# Tuning a minibinder against a DUF1318 protein

The target was a DUF1318 domain-containing protein from Xanthomonadales.

Target sequence: MSRSPLRRLLILFALMLPAGCGVGTQNDLRDNALFAYAGAIRWGHIDDAWSMVDPDYAREHPMTALDRERFEQIQVTGYQVKGSEMLSENEMLQLVEIRLINKHTQAERTVQDRQRWRWDPQLRRWWLTTGLPKITAGTT

Starting binder: MKRIKEYLEFREYMKKNKYKILKEAAKKGLKVYFNFKGGNALIPDKKGEEFFKQQFEEFVKKKNQ

Backbone model:
Amino acid sequence: MSRSPLRRLLILFALMLPAGCGVGTQNDLRDNALFAYAGAIRWGHIDDAWSMVDPDYAREHPMTALDRERFEQIQVTGYQVKGSEMLSENEMLQLVEIRLINKHTQAERTVQDRQRWRWDPQLRRWWLTTGLPKITAGTT
Amino acid sequence: MKRIKEYLEFREYMKKNKYKILKEAAKKGLKVYFNFKGGNALIPDKKGEEFFKQQFEEFVKKKNQ
């Protein structure tokens, strides 16, 4: 009659060990980061986009006043994810086709933005490790 | 920085109101698809992109009233 405490312990144990909590939260945070970045790029909020760039990358490739001016001269007219691939639980690649128009000349271009994202377990957020889209066609 | 919160709130608004938003798109003859698991709204053409932008702008405007 009193052999049921094992069942109660298993229920309590299951409640104390929520499975996949970090993984599920990590995937939702990934989807949030990808969505917010896409919005920032689509609608020209370049400082918001820059805030999602990996601090290590940003230190090595700081955004200059010229870079900012170049982004301010374009309008994004399309942002289409062509493919994405998880390299691991903590790293993904995304290929995005971005359509641009120069505000002054009305010249239209399409660029391919090959994005790499990494999970930061200490800050519990995703970082873009490849920087902002390369929008300057003549610069080598 | 505060725009990041607006993007995330907008994402939640779209998830909650997906049926309403797709119904509005259908009234305009638009074929749009929202994939929130991949972090994207898949919008295959120019009219769909403009519709998506308008949804965001209206969301932000109403939030700031």

All structures and effects here were computed, not measured, and rest on how a model rated each predicted interface.

## 1. F52V

Phe52, in the binder's second helix, rested against the target's Phe35, Arg42 and Trp43. Replacing it with valine was predicted to weaken binding, so the starting design remained the reference, the best design so far. Val52 reached only Trp43, and a backbone hydrogen bond between binder Gly39 and target Phe35 disappeared. Valine was probably too short to span the surface the ring had covered.

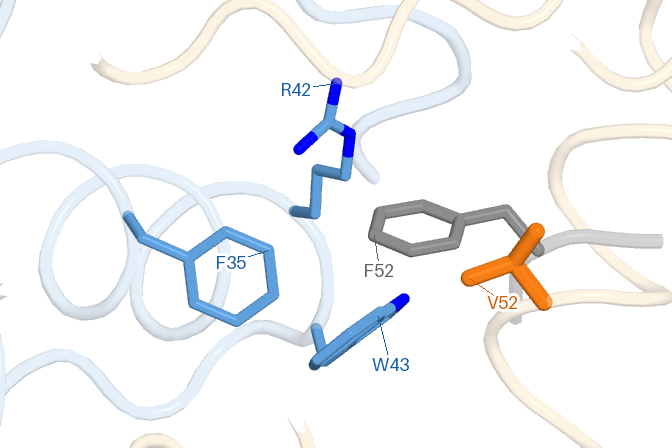
F52V, with the old side chain in gray, the new one in orange, and target Phe35, Arg42 and Trp43 in blue. Here and below, any dashes link polar atoms that lie close in one sampled model; the text goes by what most predictions agree on, which may be fewer bonds.

## 2. E49K

On the same helix, binder Glu49 formed a salt bridge with target Arg42, lay against Gly78 and hydrogen-bonded to the Tyr79 backbone. The lysine candidate was a much poorer predicted binder and was dropped. It could not be placed reliably on the target, plausibly because reversing the charge turned attraction to Arg42 into repulsion.

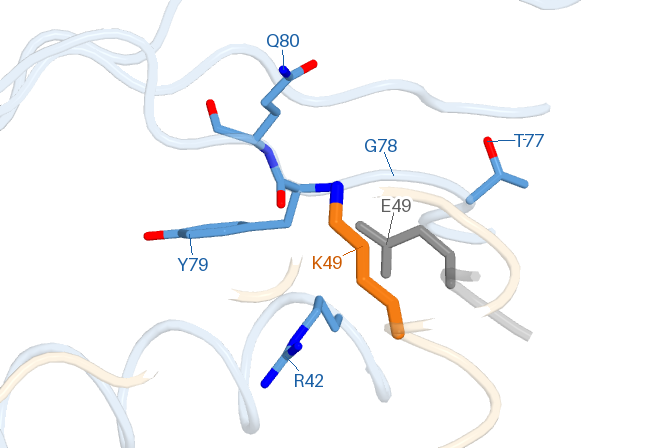
E49K beside target Arg42, Gly78 and Tyr79.

## 3. M1N

The binder's first residue, Met1, only grazed target Asp48 and Ser51. The predicted effect of asparagine was positive, and this candidate became the reference. Asn1 hydrogen-bonded to Asp48, suggesting that an amide suited this acidic spot better than a greasy side chain. The gain came although binder Gly39 lost its bond to target Phe35, and binder Glu49 its contacts with target Gly78 and Tyr79.

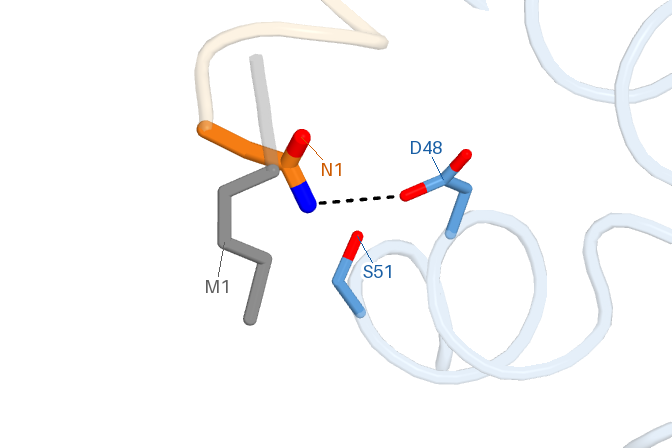
M1N near target Asp48 and Ser51.

## 4. E49W

In the new reference, binder Glu49 still lay against target Arg42 and paired with its charge. Tryptophan was predicted to weaken binding greatly and was not kept. Again, no trustworthy binding arrangement emerged. Since a neutral residue fared badly too, loss of the salt bridge was a likely common cause, perhaps worsened here by bulk.

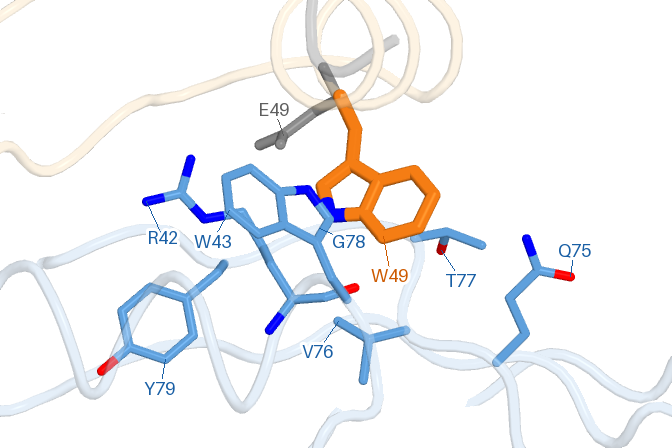
E49W with target Arg42, Trp43 and the stretch from Gln75 to Tyr79.

## 5. F10W

Phe10, in the binder's first helix, leaned on target Phe35. Enlarging it to tryptophan gave a poorer predicted binder, and the reference stood. Trp10 still met Phe35, as binder Met14 now did, while binder Ile4 left target Asp48. The larger ring may have nudged the helix, but the contacts offered no clear explanation.

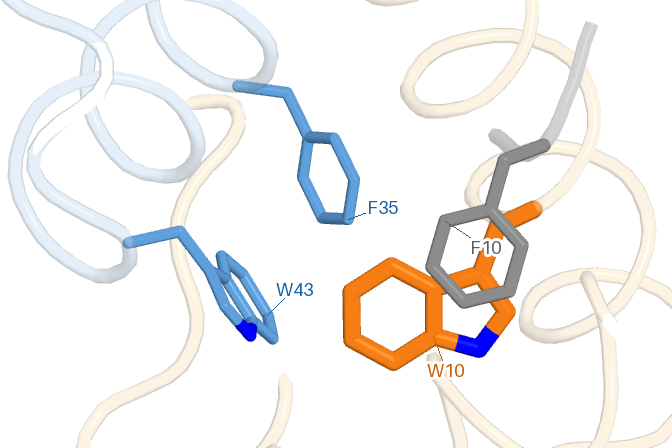
F10W alongside target Phe35 and Trp43.

## 6. E12L, F36Y and I43V

These binder positions were all peripheral: Glu12 in the first helix brushed target Asn32, Phe36 in the first strand brushed target Asp31 and Phe35, and loop residue Ile43 skimmed target Arg42 and Gln80. Their joint predicted effect was negative, so none was carried forward.

No new side chain held a lasting target contact. Binder Glu49 gained target Thr77, but binder Ile4 and Tyr7 lost their packing against target Asp48. The cost may have been indirect and could not be assigned to one replacement.

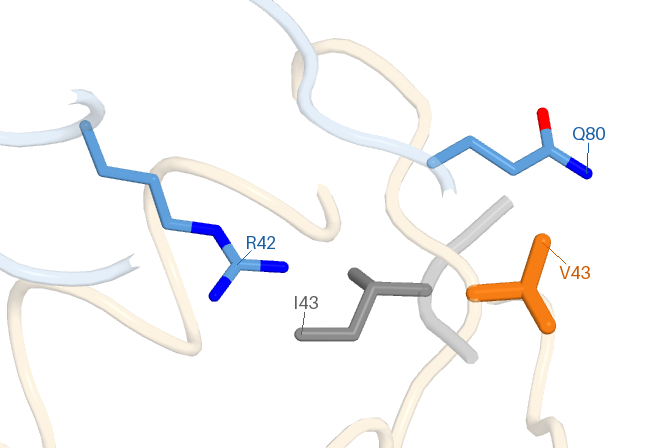
I43V next to target Arg42 and Gln80.

## 7. L42I

Leu42, in the binder's second strand, made only glancing contact with target Gln80. Isoleucine left predicted binding essentially unchanged, and the reference kept leucine. Ile42 met Gln80 just as lightly, while binder Glu49 gained target Gly78 and binder Ile4 lost target Asp48. A conservative swap at so marginal a contact probably had little to disturb.

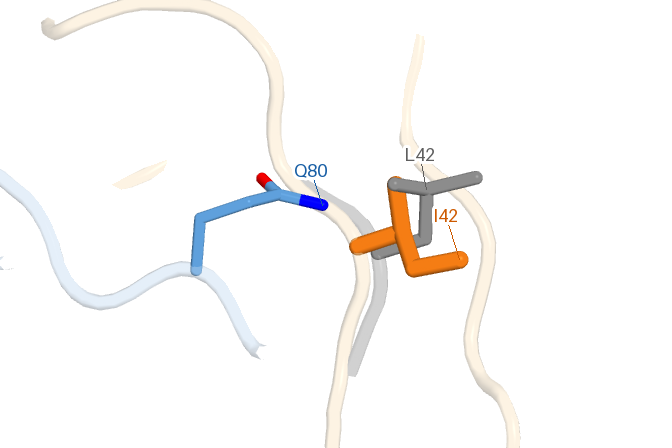
L42I and target Gln80.

## 8. Y7F, R11N and F52Y

Tyr7, in the binder's first helix, nestled among target Ala36, Gly39, Ala40, Trp43 and Asp48 and hydrogen-bonded to His45. Binder Arg11 touched target Asp31 and Phe35 and bonded to Asn32, while binder Phe52 covered target Phe35, Arg42 and Trp43. Together, the replacements made a far poorer predicted binder, which was discarded.

The modelled complex was too uncertain to read contacts from. Removing the Tyr7 hydroxyl, shortening Arg11 or adding a hydroxyl at position 52 could each have hurt, but none was tested alone.

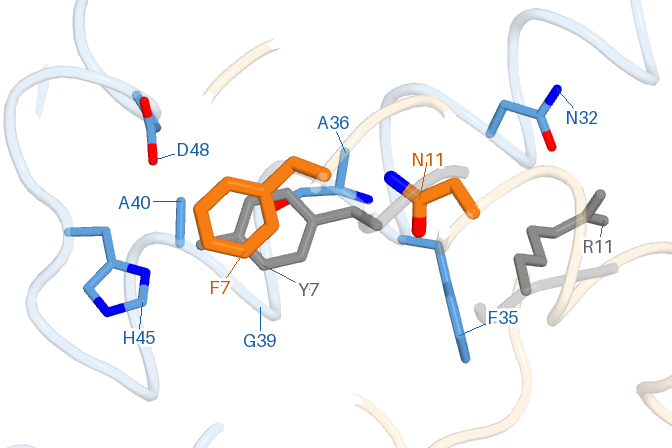
Y7F and R11N among target residues including Asn32, Phe35, His45 and Asp48.

## 9. F56L

Phe56, in the binder's second helix, sat against target Trp43. Leucine had a strongly negative predicted effect and was rejected. Leu56 still touched Trp43, although binder Tyr7 no longer packed against target Asp48. Hydrophobic contact alone was apparently insufficient, perhaps because a flat aromatic ring fitted the indole better than a branched chain.

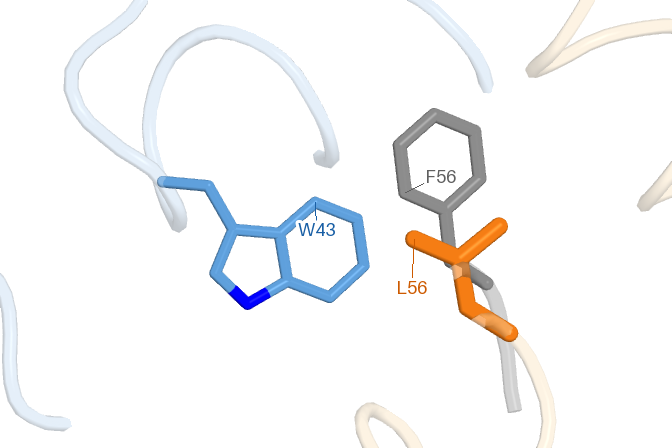
F56L against target Trp43.

## 10. A41V

Ala41, in the binder's second strand, scarcely reached target Arg42 in the reference. Valine was predicted to strengthen binding and joined M1N in a new reference. Val41 packed against target Phe35, and its backbone hydrogen-bonded to Arg42. Binder Leu42 also settled onto target Gln80, while binder Ile4 lost target Asp48. Valine favors strands, so it may have steadied this segment while filling space beside Phe35.

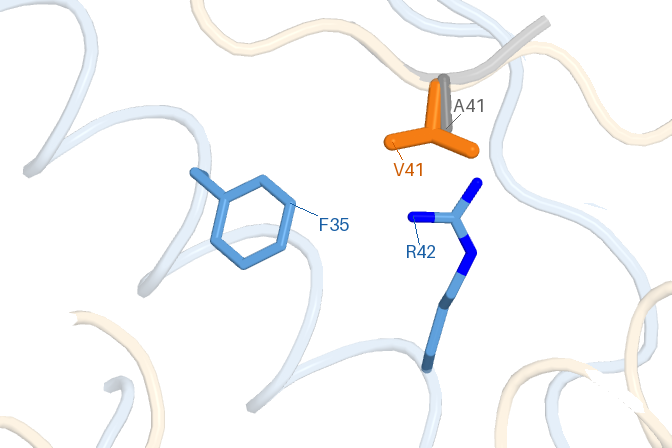
A41V with target Phe35 and Arg42.

## 11. R3L

Arg3, early in the binder's first helix, lay along target His45 and Asp48 and hydrogen-bonded to the histidine. With leucine, the candidate was a much poorer predicted binder, so arginine stayed. Leu3 touched both residues but could not make that bond, and binder Tyr7 lost its packing and hydrogen bond with Asp48. New contacts from binder Glu49 and Lys53 did not compensate. This polar, acidic patch probably needed a hydrogen-bond donor, ideally a positive one.

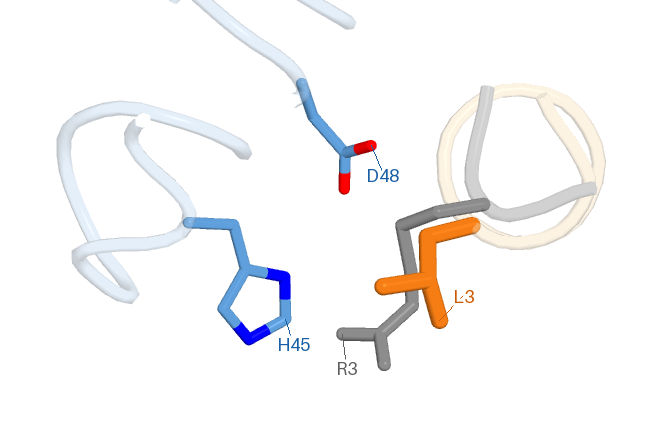
R3L beside target His45 and Asp48.

## 12. F56Q

This candidate put glutamine in place of binder Phe56, the ring resting on target Trp43. It was predicted to weaken binding sharply and was set aside. Gln56 both touched and hydrogen-bonded to Trp43, and other second-helix contacts appeared, but the losses included binder Tyr7 on Trp43 and binder Ile4 on target Ala36. Taken with F56L, this suggested a need for an aromatic ring that extra hydrogen bonds could not meet.

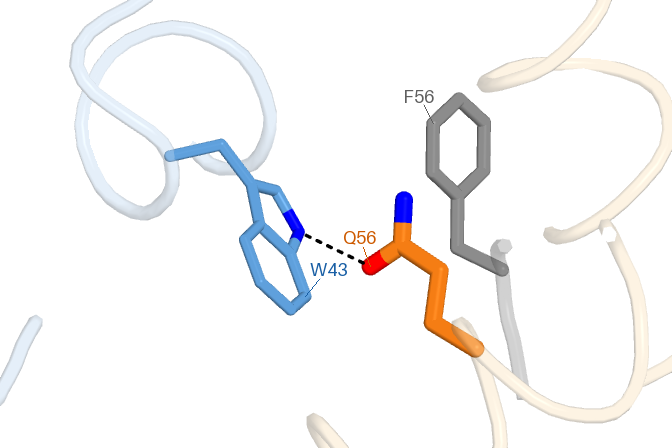
F56Q at target Trp43.

## 13. G38N

Gly38, in a binder loop, hydrogen-bonded through its backbone to target Asp31. The predicted effect of asparagine was negative, leaving the reference unchanged. The bond vanished, and Asn38 only skimmed target Arg30, Asp31, Leu34, Ser84 and Gln94. Glycine's small size and flexibility may have let the loop approach the target more closely.

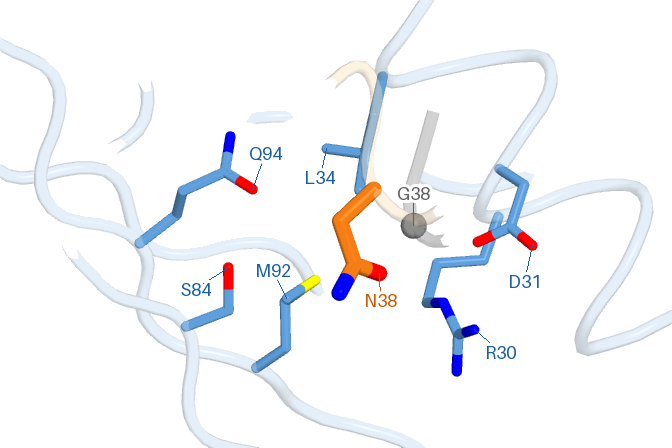
G38N amid target residues including Asp31, Leu34, Ser84 and Gln94.

## 14. K53Y

Lys53, in the binder's second helix, also lay against target Trp43. Tyrosine produced a far poorer predicted binder and was not retained. With no dependable placement on the target, the cause remained uncertain. A rigid ring may have crowded a tryptophan already flanked by binder Tyr7, Phe52 and Phe56, where a flexible lysine could fit.

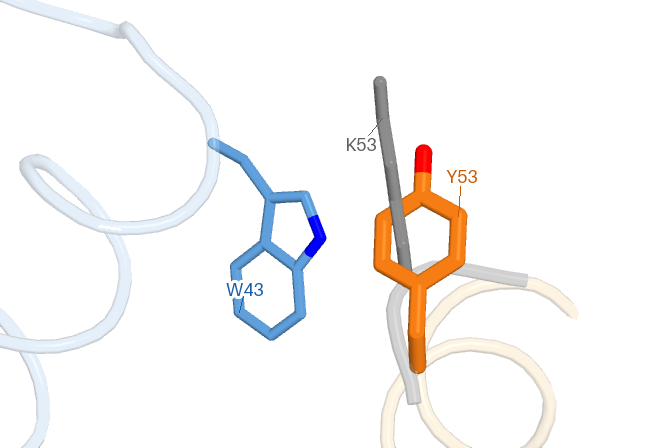
K53Y next to target Trp43.

## 15. L30K, N35Y and K37S

Binder Leu30, in a loop, and Asn35, in the first strand, had no persistent target contact, and Lys37 on that strand only brushed target Asp31. The combination was a better predicted binder, and all three replacements entered the reference.

None of the new residues engaged the target steadily. However, binder Gly39 gained backbone hydrogen bonds to target Asp31 and Phe35, and binder Phe10 reached target Trp43. Binder Arg11 and Gly38 lost Asp31, and binder Leu42 lost its packing on target Gln80. The loop around binder Gly39 may have settled more favorably, though no single replacement could be credited.

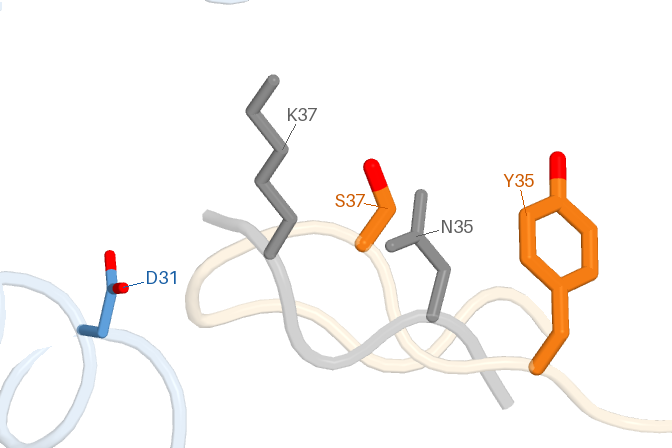
K37S and N35Y with target Asp31.

## 16. N40L

Asn40, in the binder's second strand, touched target Val81 and hydrogen-bonded to Gln94. Leucine was predicted to weaken binding greatly, so the reference held. Leu40 kept the Val81 contact but lost the bond. Binder Gly39 also lost its bond to target Asp31, and binder Phe10 left target Trp43, despite some new packing elsewhere. The amide probably anchored the strand and adjoining loop in a way that a similarly sized hydrocarbon could not.

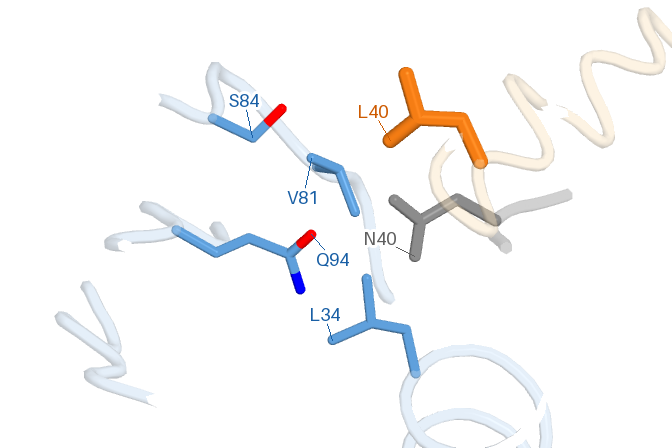
N40L among target Leu34, Val81, Ser84 and Gln94.

## The final design and what the predictions favored

The best design was candidate 15, carrying M1N, L30K, N35Y, K37S and A41V. It was a far better predicted binder than the start, with a confidently modelled interface.

Final binder: NKRIKEYLEFREYMKKNKYKILKEAAKKGKKVYFYFSGGNVLIPDKKGEEFFKQQFEEFVKKKNQ

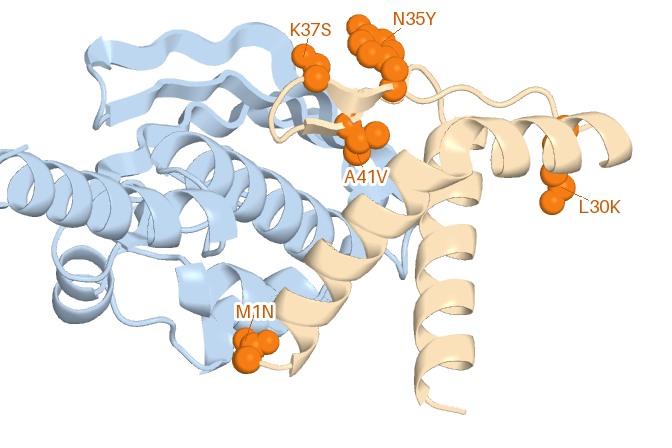
The whole final complex, with the target in pale blue, the binder in pale orange and side chains that differ from the start as orange spheres.

The predictions favored aromatic packing around target Phe35 and Trp43, supplied by binder Tyr7, Phe10, Phe52 and Phe56 and supported by a compact Val41 and a flexible Lys53. Around that core, they favored matched polar partners: an acidic residue at binder position 49 for target Arg42, donors such as Asn1 and Arg3 for the target's His45 and Asp48 patch, and an amide at position 40 for target Gln94. Glycine was preferred at binder position 38, in the loop whose backbone bonded to target Asp31 and Phe35.

The changes to avoid, by these predictions, were removing the rings at binder positions 52 and 56, adding bulk at 10, 38 or 53, reversing the charge at 49, and putting hydrophobic residues in place of the polar ones at 3, 40 or 49.